# Designing a nanobody against a DUF985 protein

The target is a DUF985 domain-containing protein from Chaetothyriales.

Target sequence: MAPSADSIIATLNLTAHPEGGYFRETFRDDSSSPQQSRPASTLIYYLLRSTQFSALHRLDATEVWHFYAGTAALEVVELPVDGDGRVGPKVTRLGMRLEEGERPQCVVGKGTWFGARLAREGGGGEGEGERWALVGCTVAPGFLFEKFEMGSRERLLAEWPGCEDVVRELTRDG

Starting nanobody, numbered sequentially along the chain: QVQLQESGGGLVQAGGSLRLSCAASGSKFRIYLMGWYRQAPGKQREFVAISVLGSTYYAGSVKGRFTISRDNAKNTVYLQMNSLEPEDTAVYYCNVKDPDGSYWGQGTQVTVSA

Predicted structure:
Amino acid sequence: MAPSADSIIATLNLTAHPEGGYFRETFRDDSSSPQQSRPASTLIYYLLRSTQFSALHRLDATEVWHFYAGTAALEVVELPVDGDGRVGPKVTRLGMRLEEGERPQCVVGKGTWFGARLAREGGGGEGEGERWALVGCTVAPGFLFEKFEMGSRERLLAEWPGCEDVVRELTRDG
Amino acid sequence: QVQLQESGGGLVQAGGSLRLSCAASGSKFRIYLMGWYRQAPGKQREFVAISVLGSTYYAGSVKGRFTISRDNAKNTVYLQMNSLEPEDTAVYYCNVKDPDGSYWGQGTQVTVSA
Repeated sequence: MAPSADSIIATLNLTAHPEGGYFRETFRDDSSSPQQSRPASTLIYYLLRSTQFSALHRLDATEVWHFYAGTAALEVVELPVDGDGRVGPKVTRLGMRLEEGERPQCVVGKGTWFGARLAREGGGGEGEGERWALVGCTVAPGFLFEKFEMGSRERLLAEWPGCEDVVRELTRDG
Repeated sequence: QVQLQESGGGLVQAGGSLRLSCAASGSKFRIYLMGWYRQAPGKQREFVAISVLGSTYYAGSVKGRFTISRDNAKNTVYLQMNSLEPEDTAVYYCNVKDPDGSYWGQGTQVTVSA
């Protein structure tokens, strides 16, 4: 029997994240250069449950998502960084069903708008309620709220017309 | 451009309280992050507290003594500072973010006397 999302949140002491979901920072590498105040890397637990999504956001640093466990796979959705925004989104299925093309790692390059959602189909017939996924996220150089940007639906629709559906799904402006 | 109006600083004795406020105007978009940083003489500016849609975060040195709150209708953020210590003496800066950028107030002096 898989643990509930509530029990994971309690056990790992997770709190709500501005982008959606629940998180806790478990590591911040303060051994960076004396001339820089920014940590070399940071690491969090991140949990997403079926009623939530990770809203489109970006950082000035590379973020790697590592799948740990879940009753569902997670889709990492990136808005393309090249071209005129008419190309559709890049979707990576994060999970452990390797034969089905899932991979447990996803690298999001710095400056890329991205978000996440639980995979809609292929969730096994759990029948016991809420679906969830637990991942780790590393950021290098380390995460700073000063560098965190959340996406505006209006702005992202204007800049990425080829991604209308995911922009509407993964923003909270309206 | 987003304009910030800060208020609430001053001189207070140790153990006292102050409430800072910062009102933002002129944004064409939802302001998603509002917060406070501070800078003491001879030190780097440091994070104090932020409010981001539905969540708040605090520096360890102020947890339990400071409370950030936000009135989204007025685009105003507040910092309630209780149990002030001389080490809290600093210029406090309001910071806000919308999709167009990150904006900083001019700073408000808080001085805590022993």

All structures and outcomes here are computed predictions, with no experiment behind them.

## 1. Variant V52F/K97V

Q: What happens with V52F in CDR2 and K97V in CDR3?

A: The pair is predicted to destabilize the complex. In the starting nanobody, V52 rests against target P18, while K97 hydrogen-bonds to the backbone of target F145, E146 and F148. Valine's side chain cannot make those bonds, and phenylalanine may crowd the proline. With no reliable pose, neither change can be singled out. The start remains the parent sequence, on which further changes are made.

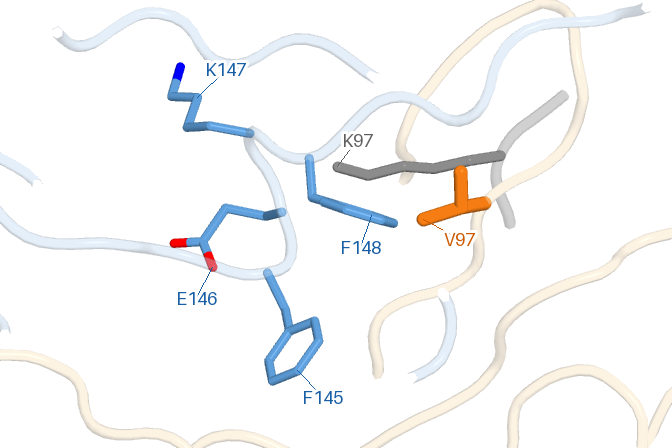
K97V beside target F145, E146 and F148, with the old side chain gray, the new one orange and target residues blue. Only one of the repeated predictions is pictured each time, with dashes for its possible hydrogen bonds; the text counts only contacts that most of the models share.

## 2. Variant Y32F/Y57D

Q: How does Y32F in CDR1 fare alongside Y57D in CDR2?

A: Destabilization is predicted, and the variant cannot be placed with confidence. Y32 originally touches target M150, while Y57 lies against target P18, F23 and F145 and hydrogen-bonds to the A16 backbone. A short, charged aspartate probably suits that nonpolar patch poorly, though losing the Y32 hydroxyl may also matter.

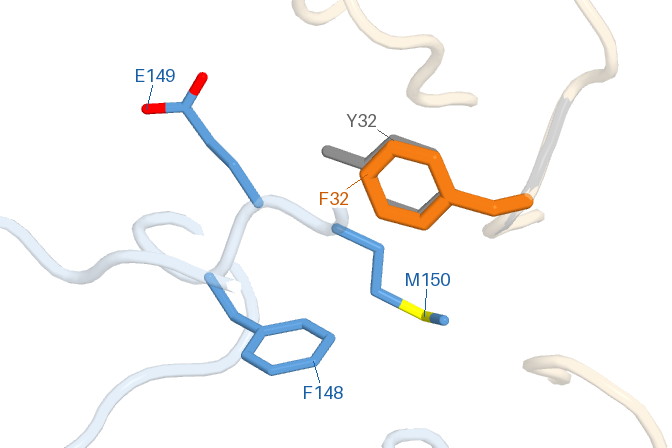
Y32F laid onto the parent pose, near target F148, E149 and M150.

## 3. Variant V52K

Q: What does V52K do on its own?

A: It is predicted to destabilize the complex. A compact, nonpolar neighbor of target P18 becomes long and charged, and no dependable pose emerges. Either size or charge could be responsible.

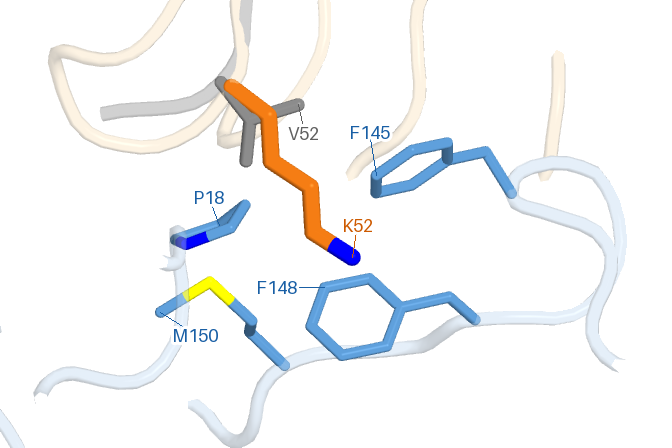
V52K laid onto the parent pose, among target P18, F145, F148 and M150.

## 4. Variant R30E/P99Y

Q: What follows from R30E in CDR1 with P99Y in CDR3?

A: Together they are predicted to stabilize the complex greatly. Where P99 touched target S152, Y99 lies against target M150 and R172, whose long side chains can accommodate an aromatic ring. Binder Y32, V52 and L53 gain contacts with target P18, F145 and A16, respectively, while Y57 and K97 give up some of theirs.

Position 30 has no consistent target contact before or after, so tyrosine is the likelier contributor, although this variant does not isolate it. Both changes enter the parent sequence.

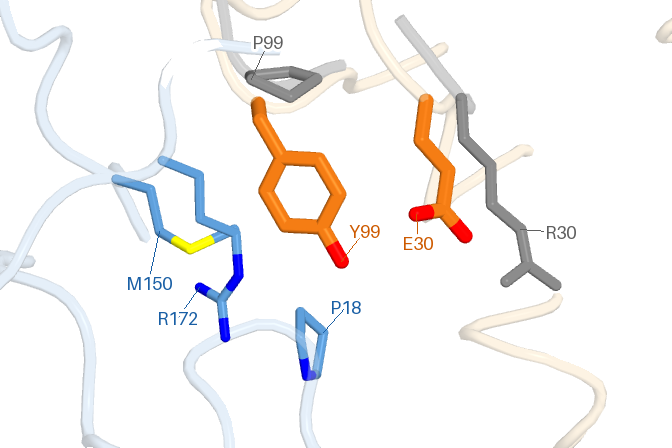
P99Y and R30E with target P18, M150 and R172, the old binder laid onto the new pose.

## 5. Variant Y99V

Q: How does the complex respond to Y99V in CDR3?

A: Strong destabilization is predicted. V99 touches target G151 and S152 in place of M150 and R172, and binder D100 loses its hydrogen bond to target S152. Y32 and K97 gain hydrogen bonds to the target backbone, but these apparently cannot make up for the ring's broad surface.

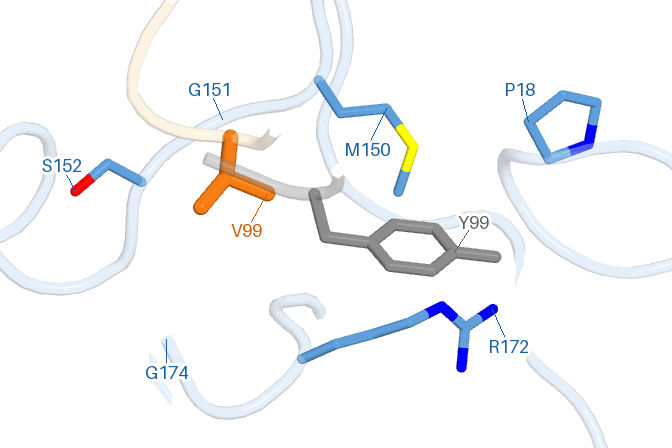
Y99V with target M150, G151, S152 and R172.

## 6. Variant F29T/V52A

Q: What comes of F29T in CDR1 combined with V52A in CDR2?

A: This variant is predicted to stabilize the complex. Position 29 lets go of target G174, while A52 keeps target P18 but no longer reaches F145. The pose shifts: Y32 and K97 gain hydrogen bonds to the backbone of target M150 and E146, respectively, and framework Q44 meets target S37, as some other packing is lost.

Smaller side chains may let the nanobody settle more favorably, but their separate effects are unknown. The parent sequence takes on both.

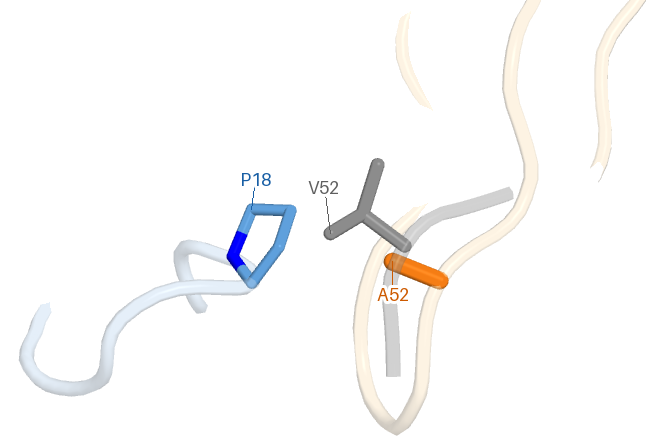
V52A beside target P18, the old binder laid onto the new pose.

## 7. Variant A52V/Y99P

Q: What if A52V/Y99P restores the starting residues at these CDR2 and CDR3 positions?

A: The reversal is predicted to destabilize the complex sharply. Valine still touches target P18, but proline keeps only S152 from the target surface that Y99 covered: M150, G151, S152 and D173. A salt bridge between binder R45 and target E146 also disappears. Reduced coverage is a plausible cause, though valine may contribute.

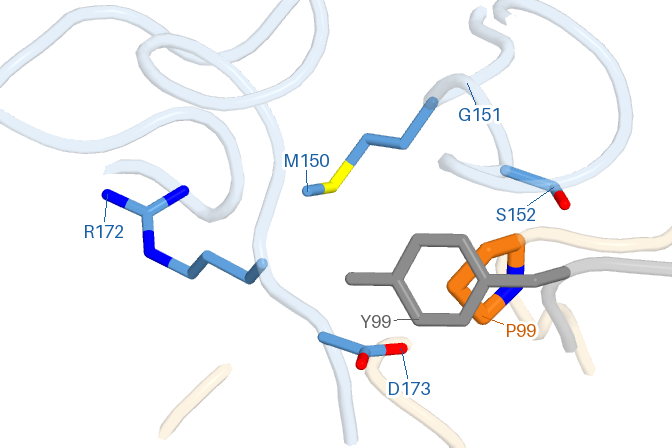
Y99P with target M150, G151, S152 and D173.

## 8. Variant Y32K/Y99R

Q: What is the effect of Y32K/Y99R, which adds positive charge to CDR1 and CDR3?

A: A large destabilization is predicted, with no trustworthy pose. In the parent sequence, both tyrosines contact target M150, and Y32 also bonds to its backbone and touches target F148. Flexible, charged side chains are probably poor substitutes for rings around this methionine.

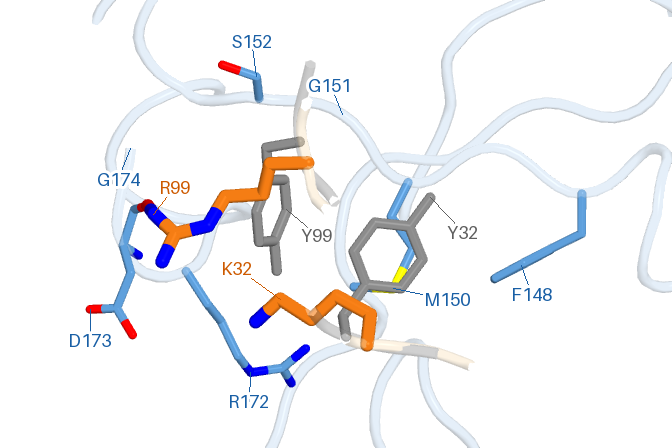
Y99R and Y32K with target F148, M150, R172 and D173.

## 9. Variant L53E

Q: How does L53E in CDR2 fare?

A: Glutamate is predicted to stabilize the complex. Neither residue makes a lasting target contact. Elsewhere, binder L33 gains target P18, while Y32 loses target F148 and R45 loses its salt bridge. These contacts do not explain the gain, though glutamate generally suits a water-facing position better than leucine does. L53E joins the parent sequence.

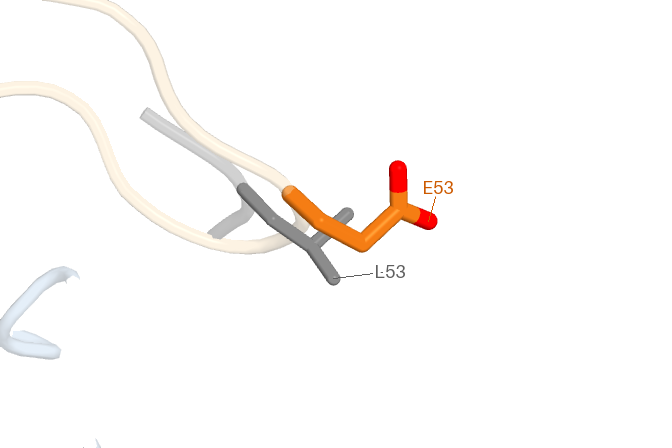
L53E, with no target residue near enough to be drawn.

## 10. Variant Y32L

Q: What happens when Y32L puts an aliphatic side chain in CDR1?

A: The change is predicted to destabilize the complex substantially. Leucine still touches target M150 but loses the hydrogen bond to its backbone, and framework W104 parts from target E146. New hydrogen bonds from binder Q44 and S55 do not compensate. Nonpolar contact alone seems insufficient at position 32.

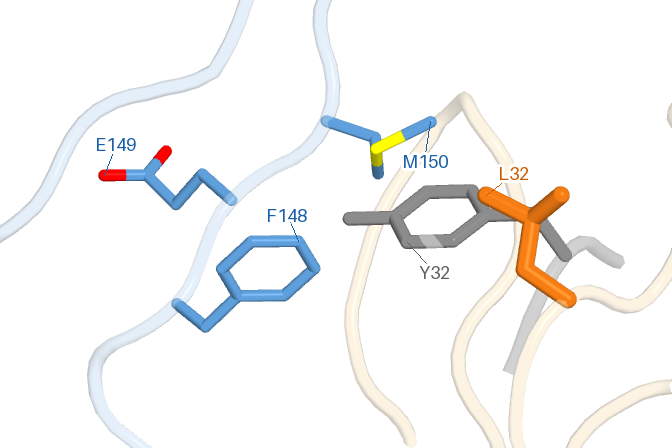
Y32L beside target F148, E149 and M150.

## 11. Variant Y32M/Y57D

Q: What do Y32M in CDR1 and Y57D in CDR2 do together?

A: They are predicted to destabilize the complex severely, leaving its arrangement uncertain. Methionine cannot reproduce the Y32 hydrogen bond to target M150, and aspartate puts charge where Y57 met target F23 and F145. Both variants containing Y57D fare poorly, but each also alters Y32, so its own cost is unresolved.

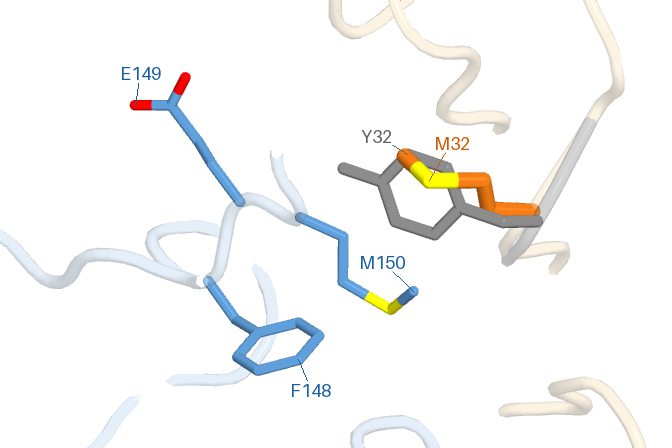
Y32M laid onto the parent pose, near target F148, E149 and M150.

## 12. Variant Y32S/D100N

Q: Where does Y32S in CDR1 with D100N in CDR3 lead?

A: The prediction is strong destabilization, without a credible pose. Serine is probably too short to reach target M150 as tyrosine does, and neutral asparagine cannot keep the D100 salt bridge to target R155. This variant does not separate the two effects.

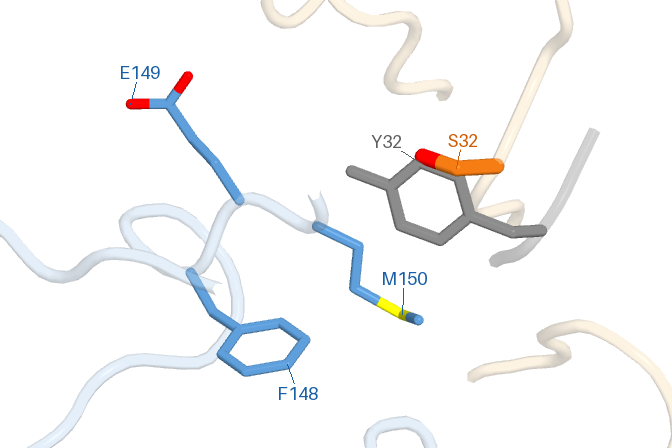
Y32S with target F148, E149 and M150.

## 13. Variant A52V/S55A

Q: How does A52V/S55A, entirely within CDR2, affect the complex?

A: It is predicted to destabilize it greatly. V52 keeps target P18, but A55 only grazes target A16, against which serine rested. Binder L33 also loses target P18, and framework F47 loses target F145. Valine's extra bulk may hold these neighbors away, which would fit variant 7, although neither variant tests A52V alone.

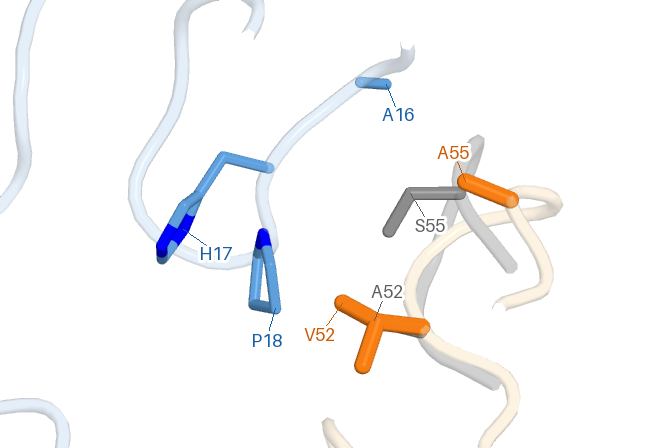
S55A and A52V with target A16, H17 and P18.

## 14. Variant Y99L

Q: What results from Y99L in CDR3?

A: Leucine is predicted to destabilize the complex. It retains target M150, G151 and S152 but misses D173. Binder D100 loses its salt bridge to target R155, while E30 gains one to target R172. Leucine appears to replace only part of what the longer, aromatic tyrosine provides.

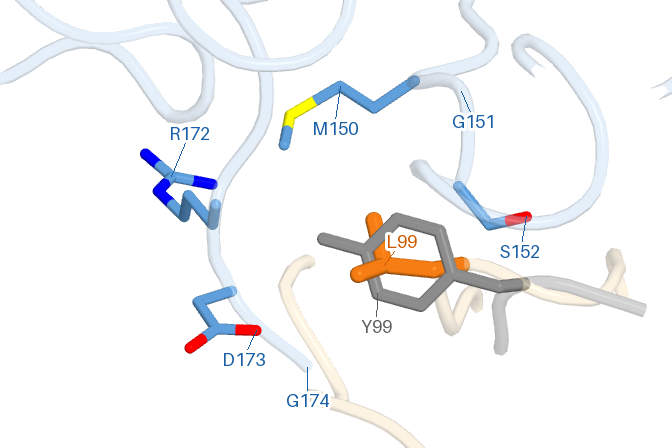
Y99L with target M150, G151, S152 and D173.

## 15. Variant D100A

Q: What happens when D100A removes a charge from CDR3?

A: Predicted stability is essentially unchanged. The salt bridge to target R155 disappears, and alanine finds no regular partner. The bridge seems to add little, perhaps because water solvates the separated charges well. The parent sequence keeps D100.

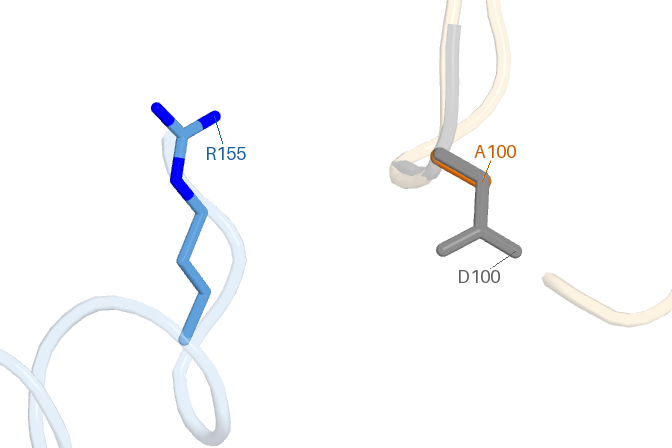
D100A beside target R155.

## 16. Variant Y99P

Q: What does Y99P in CDR3 do by itself?

A: The change is predicted to destabilize the complex. Proline touches target S152 and R155 but gives up M150, G151 and D173. Like valine and leucine, it covers this surface differently from tyrosine, suggesting that the ring's shape and reach matter.

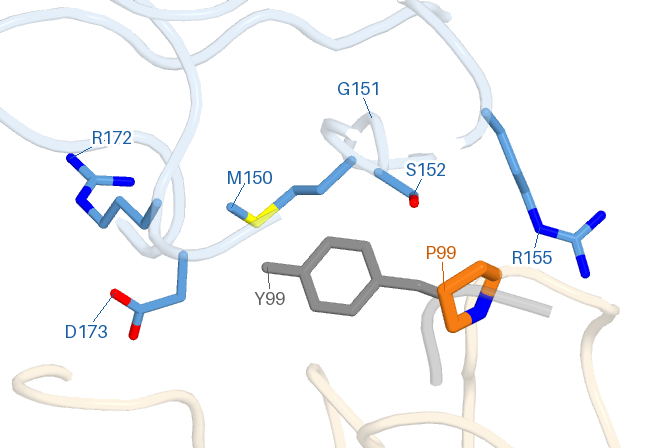
Y99P with target M150, S152, R155 and D173.

## 17. Variant Y32I/Y99V

Q: How does Y32I/Y99V fare, with branched side chains in CDR1 and CDR3?

A: The pair is predicted to destabilize the complex heavily, and no convincing pose is found. Both rings contacting target M150 are removed, along with the Y32 hydroxyl. The result agrees with the separate changes at these positions in variants 5 and 10.

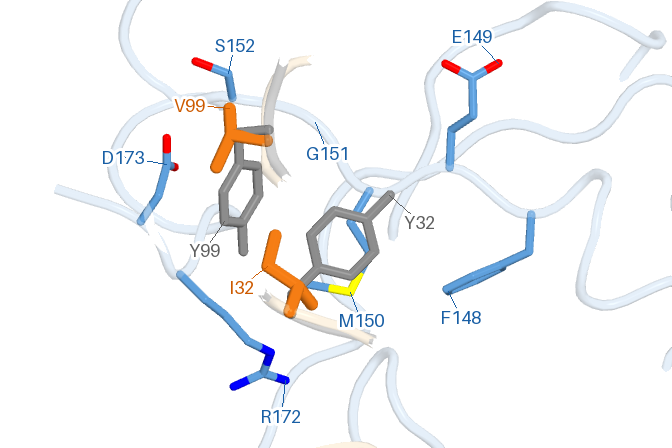
Y99V and Y32I laid onto the parent pose, near target F148, M150, S152 and D173.

## What this target wants from a binder

The best design is variant 9, which carries F29T/R30E/V52A/L53E/P99Y and is predicted to form a far more stable complex than the start, with a confidently modelled interface.

Final sequence: QVQLQESGGGLVQAGGSLRLSCAASGSKTEIYLMGWYRQAPGKQREFVAISAEGSTYYAGSVKGRFTISRDNAKNTVYLQMNSLEPEDTAVYYCNVKDYDGSYWGQGTQVTVSA

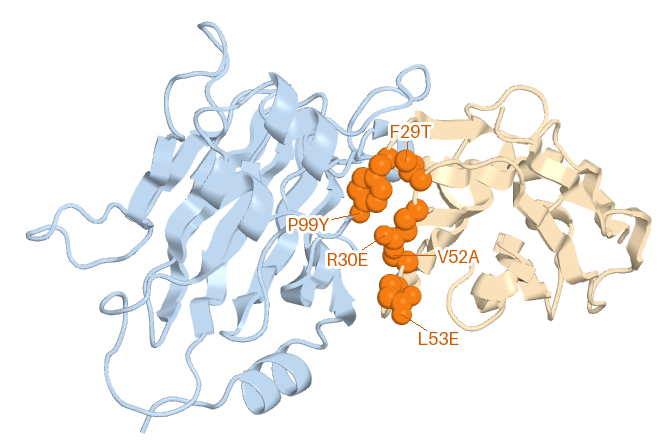
The whole final complex, with the target pale blue, the binder pale orange and side chains that differ from the start as orange spheres.

The predictions most clearly favor tyrosines at binder positions 32 and 99, around target M150. Y32 combines packing with a hydrogen bond to the target backbone, while Y99 extends across target G151, S152 and D173.

The nonpolar patch of target P18, F23 and F145 is met by binder L33, F47, I50, A52 and Y57, with S55 beside target A16. Binder K97 hydrogen-bonds to the backbone of target E146 and F148, and framework Y37 and W104 also contact E146. A small residue at 52, serine at 55, an aromatic at 57 and a long hydrogen-bond donor at 97 appear favored, though that evidence comes mostly from paired changes.

At the margins, the predictions prefer glutamate to leucine at 53 and are indifferent to the D100 salt bridge. They argue against replacing Y32 or Y99 with aliphatic, small or charged residues, and against adding bulk at 52 or charge facing the nonpolar patch.